Engineer: The target is a probable chorismate pyruvate-lyase: MSFVFPALNYPVVTHAGEADWHFPTAAEQWPAVVGDWLLDPHSLTAKLKHHSQHFAVQVLGQREAPLLGNETRWLGEIAGGVVREVILWCDHEPWVFARSVFPLQALAAAKLKLEALGDKPLGEHLFNQPDLRRSAVEVSQFAADSKVGRLHQQLGYAAQTLWGRRSCFHAAEQQLLVAEVFIGASPLAKHYRETHHV

The starting minibinder is: MLSKEELRKKNKKIAKEILEKVEKGEKLSEEEKERGMEAIIWLLENIKANKKLIKYVKEQYKIIFDHKEQLIKLIKSVLEKN

Computed backbone of the complex, before any changes:
């Protein structure tokens, strides 16, 4: 029997503040499980596929939208942005919420073929580009009342602080900003549920 | 052959020199970036920092060194722990 994605109330409305994206330092403790998932600069999609027998992408939406304030630092002032948001599912459990942001002209970049992406993982698609370059990985926490924190709860998981990572990719003369937040049954989200009580 | 303590002092001195230049707004040469990266890596290894953090710095130092405020935070974090 095929897996069916659960119904969700999306988009999620929140008044939580914006994420504080920053480069990791030695000031923070990086336990092995956190470092293994959060600080690994390689393709997350490839890693998720390696850790699962069934991998699926749930497209929550892909639409024109305003950029968040912390996204204009990388993408600058642009005429308009496309926001793609997905959940990455591993063995029928939700592991990652991903938000990708790119300028409208990236849709016209024929080499990227973003209009035909559908339910294919964007990260895997990007890593197949021969001219791919990537910025340094940034990290951020997300409050339980954030957009992704509330989505995590809709999926049936207790409220918690979540962690994500973000990079700016360059391919085919376009910039794409990709954020990946570890949610649900992911090892990183599970680690923080088990080690943080108050 | 330098002792571990002598190496610690040497690498801290290099990190402090890089920090001072960056705080003054001076541009770093490619040689200075590599020297700084090597010193930071040594200091991270000395405190047994997470291997993925060490790999992150080693692979991405050129980008990190182009972001002044973030580089300052990284250098200060390793100096404070050594």
């Amino acid at each position: 029997m095929s897996f069916v994605f659960p119904a969700l109330n999306y988009p999620v409305v929140t008044h939580a503040g914006e994420a504080d994206w920053h480069f990791p330092t030695a000031a923070e403790q990086w336990p092995a499980v956190v470092g293994d998932w959060l600080l690994d600069p390689h393709s997350l999609t490839a890693k998720l596929k390696h850790h699962s027998q069934h991998f699926a992408v749930q497209v929550l939406g892909q639409r024109e939208a305003p950029l968040l304030g912390n996204e204009t630092r990388w993408l600058g002032e642009i005429a308009g942005g496309v926001v793609r948001e997905v959940i990455l599912w591993c063995d029928h459990e939700p592991w990652v919420f991903a938000r990708s942001v790119f300028p409208l002209q990236a849709l016209a970049a024929a080499k990227l073929k973003l209009e035909a992406l559908g339910d294919k993982p964007l990260g895997e698609h990007l890593f197949n580009q021969p001219d791919l370059r990537r910025s340094a990985v940034e990290v951020s926490q997300f409050a339980a009342d954030s957009k992704v924190g509330r989505l995590h709860q809709q999926l049936g998981y207790a409220a918690q602080t979540l962690w994500g990572r973000r990079s700016c990719f360059h391919a085919a003369e376009q910039q794409l900003l990709v954020a990946e937040v570890f949610i649900g049954a992911s090892p990183l989200a599970k680690h923080y549920r088990e080690t943080h009580h108050v | 052959m330098l002792s571990k303590e002598e190496l610690r002092k040497k690498n801290k001195k290099i990190a402090k020199e890089i920090l001072e230049k960056v705080e003054k707004g001076e541009k770093l040469s490619e040689e200075e970036k590599e020297r700084g990266m090597e010193a930071i890596i040594w200091l991270l290894e000395n405190i047994k920092a997470n291997k993925k953090l060490i790999k992150y710095v080693k692979e991405q130092y050129k980008i990190i060194f182009d972001h002044k405020e973030q580089l300052i935070k990284l250098i200060k974090s390793v100096l404070e722990k050594n």

Analyst: Every structure and outcome here is a computed prediction, and none comes from an assay.

Engineer: True or false: the binder substitutions Ile47Ala, Glu59Met, Gln60Val and Ile64Leu together weaken binding.

Analyst: True, predicted binding is far weaker. In helix 3, Gln60 hydrogen-bonds to the backbone of target Val137, which a valine side chain cannot do, and Ile64 rests on target Phe23. Ile47 and Glu59 only graze the target. The variant has no reliable pose, and no single substitution can be blamed. The starting design remains the template, the best design so far.

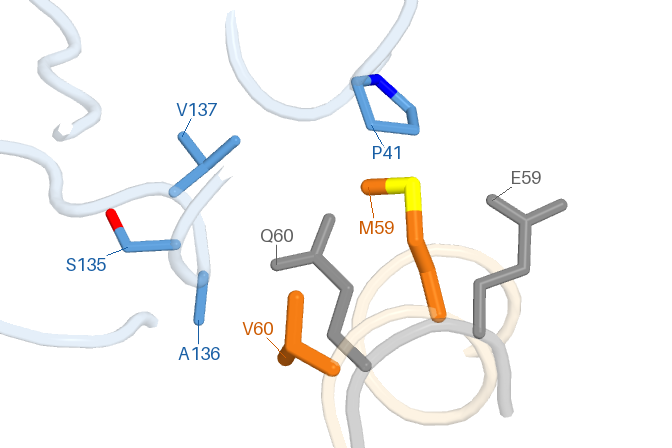
Gln60Val and Glu59Met are overlaid on the earlier pose near target Pro41, Ala136 and Val137, with old side chains gray, new ones orange and target residues blue. Here and below, any dashes link polar atoms that lie close in one sampled model; only those that persist from model to model count as bonds in the text.

Engineer: Do Tyr56His, Glu59Leu, Lys73Thr and Leu74Ile compromise binding relative to the template?

Analyst: Yes, severely, in the prediction. Tyr56 in helix 3 lies against target Pro24, Ala136 and Val137 and hydrogen-bonds to the Val137 backbone, while Leu74 in helix 4 meets target Thr25. The other two positions make little contact. The shorter histidine may miss that bond, but the variant cannot be placed confidently enough to tell.

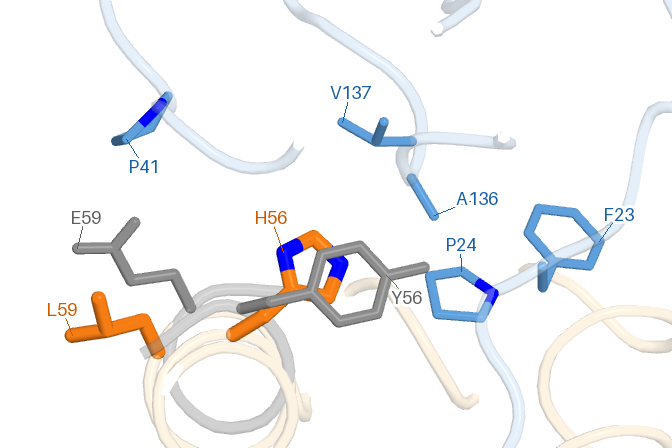
Tyr56His and Glu59Leu are shown with target Pro24, Pro41, Ala136 and Val137.

Engineer: Would you expect Asn50Phe to destabilise the complex?

Analyst: Yes, the modelled complex is greatly destabilised. The binder's loop residue Asn50 sits against target Trp30 and hydrogen-bonds to its backbone. Trading a small polar group for a bulky ring may disturb that fit in this template, though no dependable pose shows how.

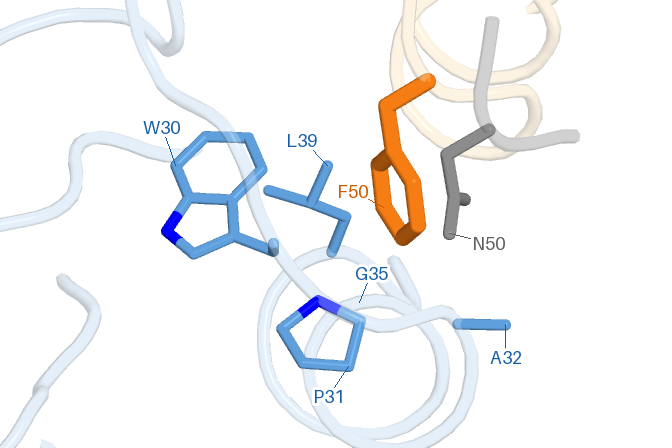
Asn50Phe is shown with target Trp30, Pro31 and Ala32.

Engineer: True or false: Gln70Tyr makes this a weaker binder.

Analyst: False, it is predicted to bind far more strongly. Gln70 in helix 4 contacts target His22 and Phe23, bonding to the Phe23 backbone. Tyrosine instead lies against target Phe23, Pro24 and Ala136 and hydrogen-bonds to the Pro24 backbone. Its ring probably suits this nonpolar patch while preserving a polar anchor. Elsewhere, binder Lys52 gains a salt bridge with target Asp36, and binder Tyr56 exchanges target Pro24 and Ala136 for Leu39. This becomes the template.

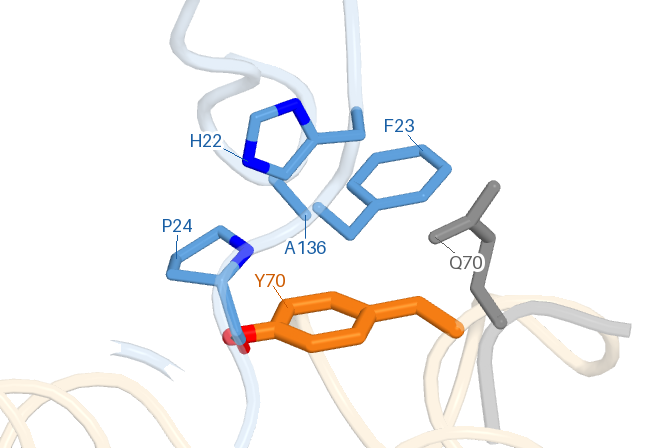
Gln70Tyr is shown with target His22, Phe23, Pro24 and Ala136.

Engineer: Do Asn50His, Glu59Leu, Ile63Leu and Tyr70Met compromise binding?

Analyst: Yes, computed binding falls sharply. Methionine lacks Tyr70's ring and hydroxyl, a plausible cost. But Asn50's bond to target Trp30 and Ile63's fit against target Ser135 and Ala136 are also at stake. No trustworthy pose emerges, and the effects cannot be separated.

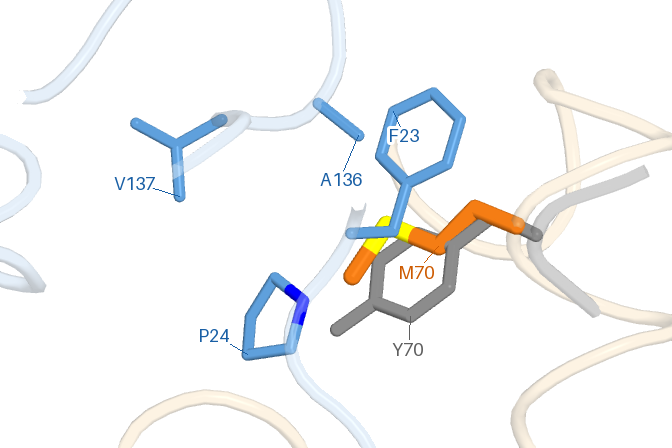
Tyr70Met is shown with target Phe23, Pro24, Ala136 and Val137.

Engineer: Would you expect Tyr56Trp to destabilise the complex?

Analyst: Yes, the predicted loss is large. Tryptophan keeps tyrosine's contacts with target Leu39 and Val137 and adds Ala136, but loses the hydrogen bond to the Val137 backbone. Extra nonpolar surface apparently cannot replace that bond.

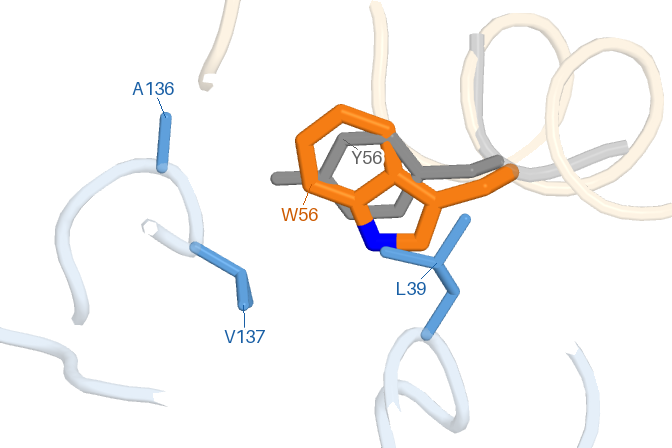
Tyr56Trp is shown with target Leu39, Ala136 and Val137.

Engineer: True or false: Leu53Phe weakens binding.

Analyst: True, predicted binding is weaker. Leu53 in helix 3 rests on target Pro24 and Thr25. Phenylalanine keeps both and also reaches target Leu39, so the contacts don't explain the decline. The rigid ring may fit less comfortably.

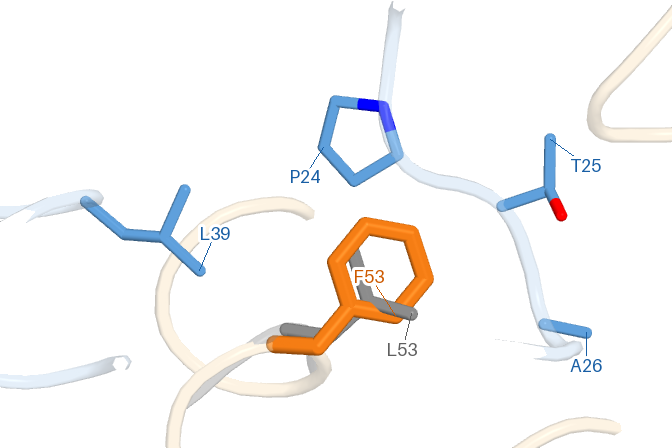
Leu53Phe is shown with target Pro24, Thr25 and Leu39.

Engineer: Does Tyr56His alone compromise binding?

Analyst: Yes, modelled binding drops. Histidine still touches target Leu39 but loses both the packing and the hydrogen bond with Val137, probably because it is too short to reach.

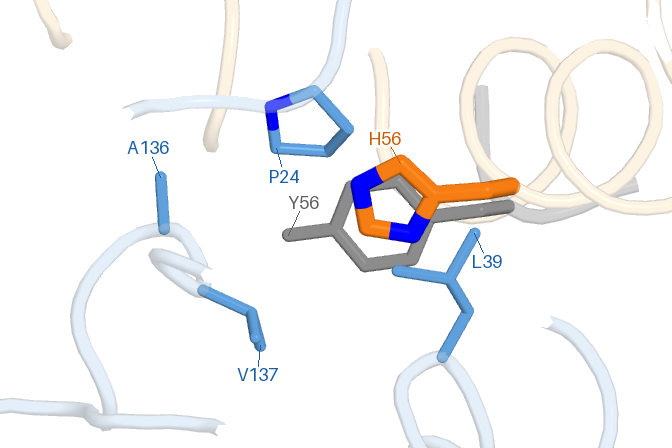
Tyr56His is shown with target Pro24, Leu39, Ala136 and Val137.

Engineer: Would you expect Asn50Asp, Lys52Arg, Leu53Met and Lys73Thr to destabilise the complex?

Analyst: Yes, it is predicted to be much less stable. Asp50 loses the bond to the backbone of target Trp30, perhaps because aspartate lacks asparagine's donor group. Arg52 keeps the salt bridge with target Asp36, Met53 keeps leucine's partners, and Thr73 stays peripheral. Binder Ser77 also loses its packing against target Ala26. Position 50 is a suspect, but this trial doesn't isolate it.

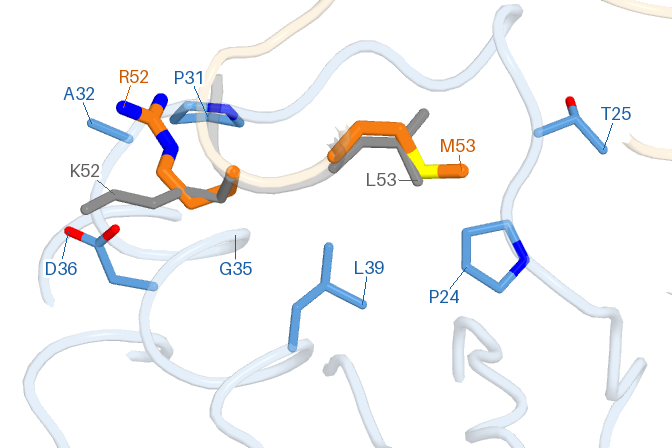
Lys52Arg and Leu53Met are shown with target Pro24, Thr25, Ala32, Gly35 and Asp36.

Engineer: True or false: Leu53Arg, Glu69Asp, Tyr70Phe and Lys73Arg weaken binding.

Analyst: True, computed binding is far weaker, and the binder sits differently. Its Arg53 leaves target Pro24 and Thr25 and pairs with target Glu77. Asp69 loses the salt bridge Glu69 makes with target Arg73, Phe70 lacks the bond to target Pro24, and the binder's own Arg73 meets target Trp74 and Cys168. Adding a charge at a packing position and removing a hydroxyl may both undermine the original pose.

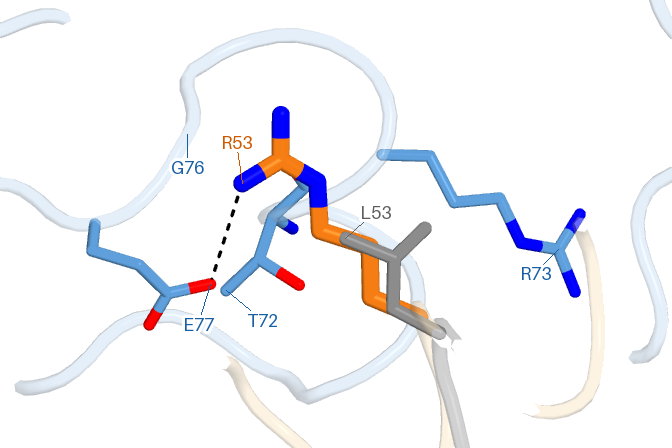
Leu53Arg is shown with target Thr72, Arg73 and Glu77, with the old binder laid onto the new pose.

Engineer: Does His67Tyr compromise binding?

Analyst: No, predicted binding roughly matches the template, which stays unchanged. His67, in the loop between helices 3 and 4, touches target Phe23 and Trp74. Tyrosine keeps only Trp74, so the larger ring seems to offer no advantage.

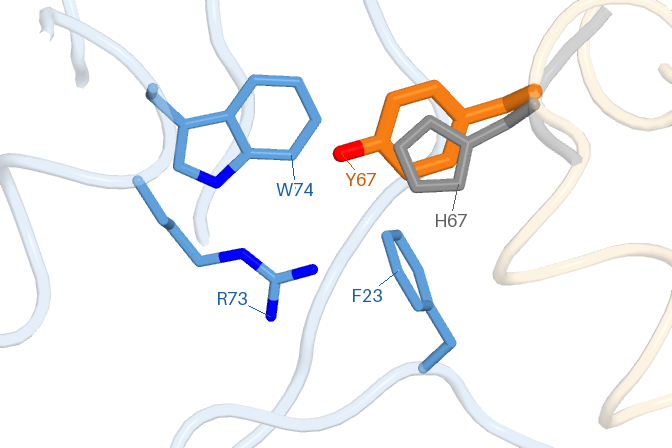
His67Tyr is shown with target Phe23, Arg73 and Trp74.

Engineer: Would you expect His67Glu to destabilise the complex?

Analyst: No, the modelled complex is stabilised. Glutamate gives up target Trp74, keeps Phe23 and forms a salt bridge with target Arg73. That charge pairing, which neither histidine nor tyrosine offers, probably explains the gain. The template now carries Gln70Tyr and His67Glu.

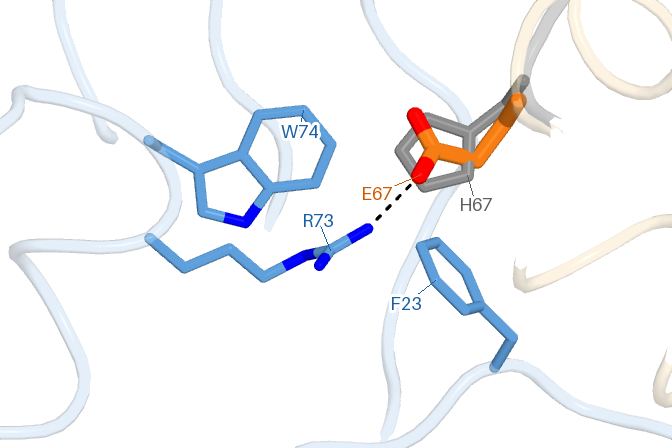
His67Glu is shown with target Phe23, Arg73 and Trp74.

Engineer: True or false: Tyr56Phe makes this a weaker binder.

Analyst: True, it is predicted to be far weaker. The ring still meets target Leu39 and Val137, but without the hydroxyl the backbone bond disappears. Binder Leu53 also loses a contact it has with target Leu39 in this template. Tryptophan, histidine and phenylalanine all lose that bond, suggesting it matters, though the contacts don't explain why histidine costs less.

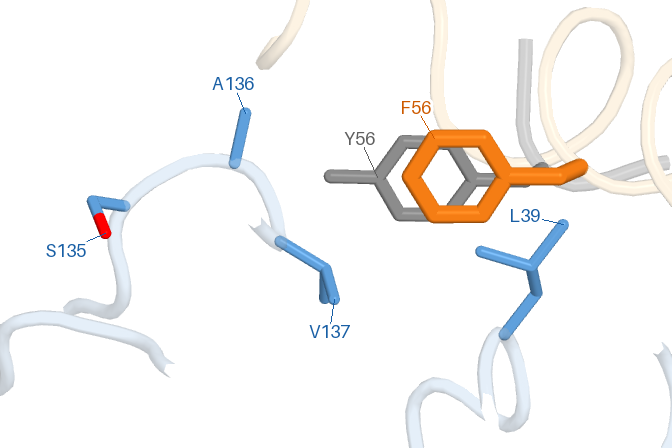
Tyr56Phe is shown with target Leu39, Ala136 and Val137.

Engineer: Does Ser77His compromise binding?

Analyst: Yes, computed binding drops steeply. Ser77 in helix 4 sits against target Ala26 and hydrogen-bonds to its backbone. Histidine bonds to target Ala27 instead. Binder Leu53 gains contact with Ala26, but binder Leu44 and Lys81 lose it, and Leu74 leaves target Thr25. The larger side chain may pry these surfaces apart.

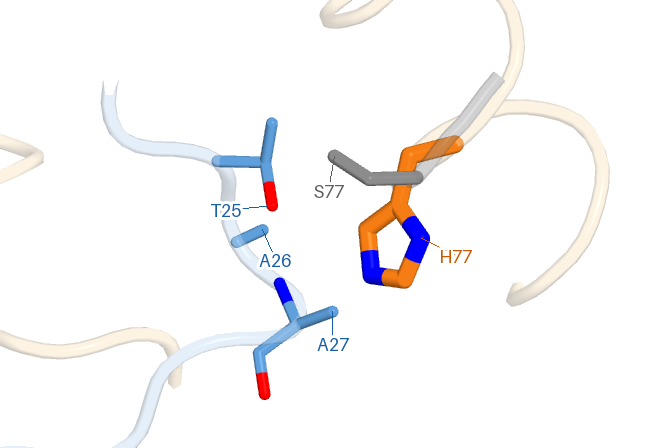
Ser77His is shown with target Thr25, Ala26 and Ala27.

Engineer: Would you expect Leu7Lys, Asn50Phe, Lys52Ser and Ile63Val to destabilise the complex?

Analyst: No, it is predicted to be more stable, and all four are carried forward. Where Asn50 touches target Trp30, Phe50 spreads across Glu28, Gln29 and Trp30, and the backbones of binder Phe50 and Lys48 bond to Gln29. In helix 3, Ser52 stays against target Gly35 and replaces lysine's packing on Asp36 with hydrogen bonds. Val63 keeps target Ser135 and Ala136, while position 7 in helix 1 has no consistent contact either way. Asn50Phe alone fares very poorly in the starting design, so its effect seems to depend on context. The smaller Ser52 might make room, but no substitution can take sole credit.

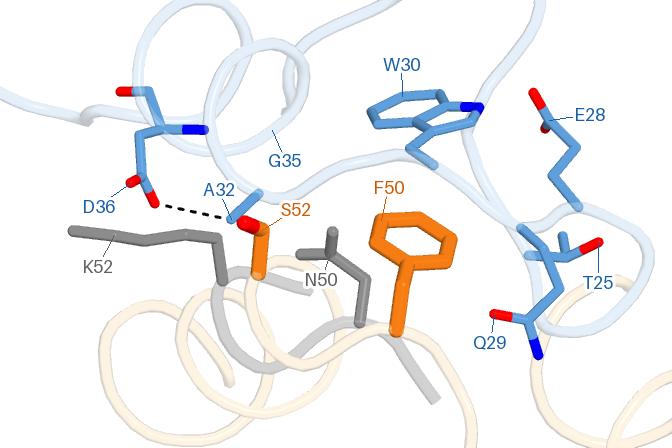
Asn50Phe and Lys52Ser are shown with target Glu28, Gln29, Trp30, Gly35 and Asp36.

Engineer: Which design is best overall?

Analyst: That last template, with Leu7Lys, Asn50Phe, Lys52Ser, Ile63Val, His67Glu and Gln70Tyr. Its interface is confidently modelled, and its predicted binding is far better than the starting design's. Its sequence is: MLSKEEKRKKNKKIAKEILEKVEKGEKLSEEEKERGMEAIIWLLENIKAFKSLIKYVKEQYKVIFDEKEYLIKLIKSVLEKN

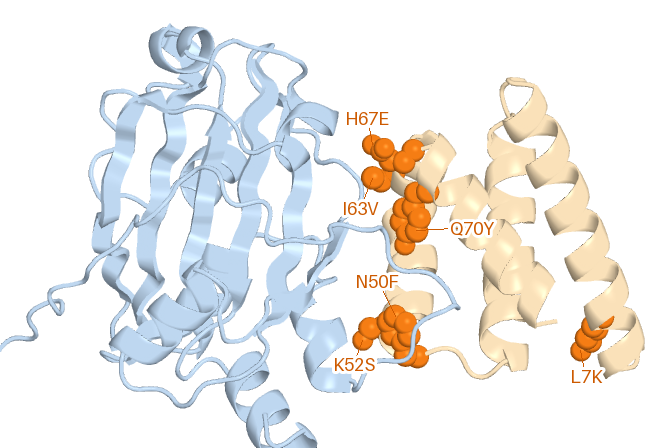
The final complex shows the target in pale blue and the binder in pale orange, with side chains that differ from the start as orange spheres.

Engineer: What does this target want from a binder?

Analyst: The predictions favor tyrosines at binder positions 56 and 70, each combining ring packing with a hydrogen bond to the target backbone, at Val137 and Pro24 respectively. They favor leucine at 53 against target Pro24 and Thr25, and a small serine at 77 beside target Ala26. Aliphatic residues at 63 and 74 add packing, though neither is tested alone.

They also favor an acidic side chain near target Arg73. Binder Glu67 makes that salt bridge when introduced, but in the final model Glu69 makes it, while Glu67 rests on target Trp74 and Ala136. Binder Phe50 and Ser52 are supported only as part of a combination.

The predictions argue against replacing Tyr56, adding bulk at 53 or 77, and assuming that more contact means better binding, especially when it costs a hydrogen bond to the target's backbone.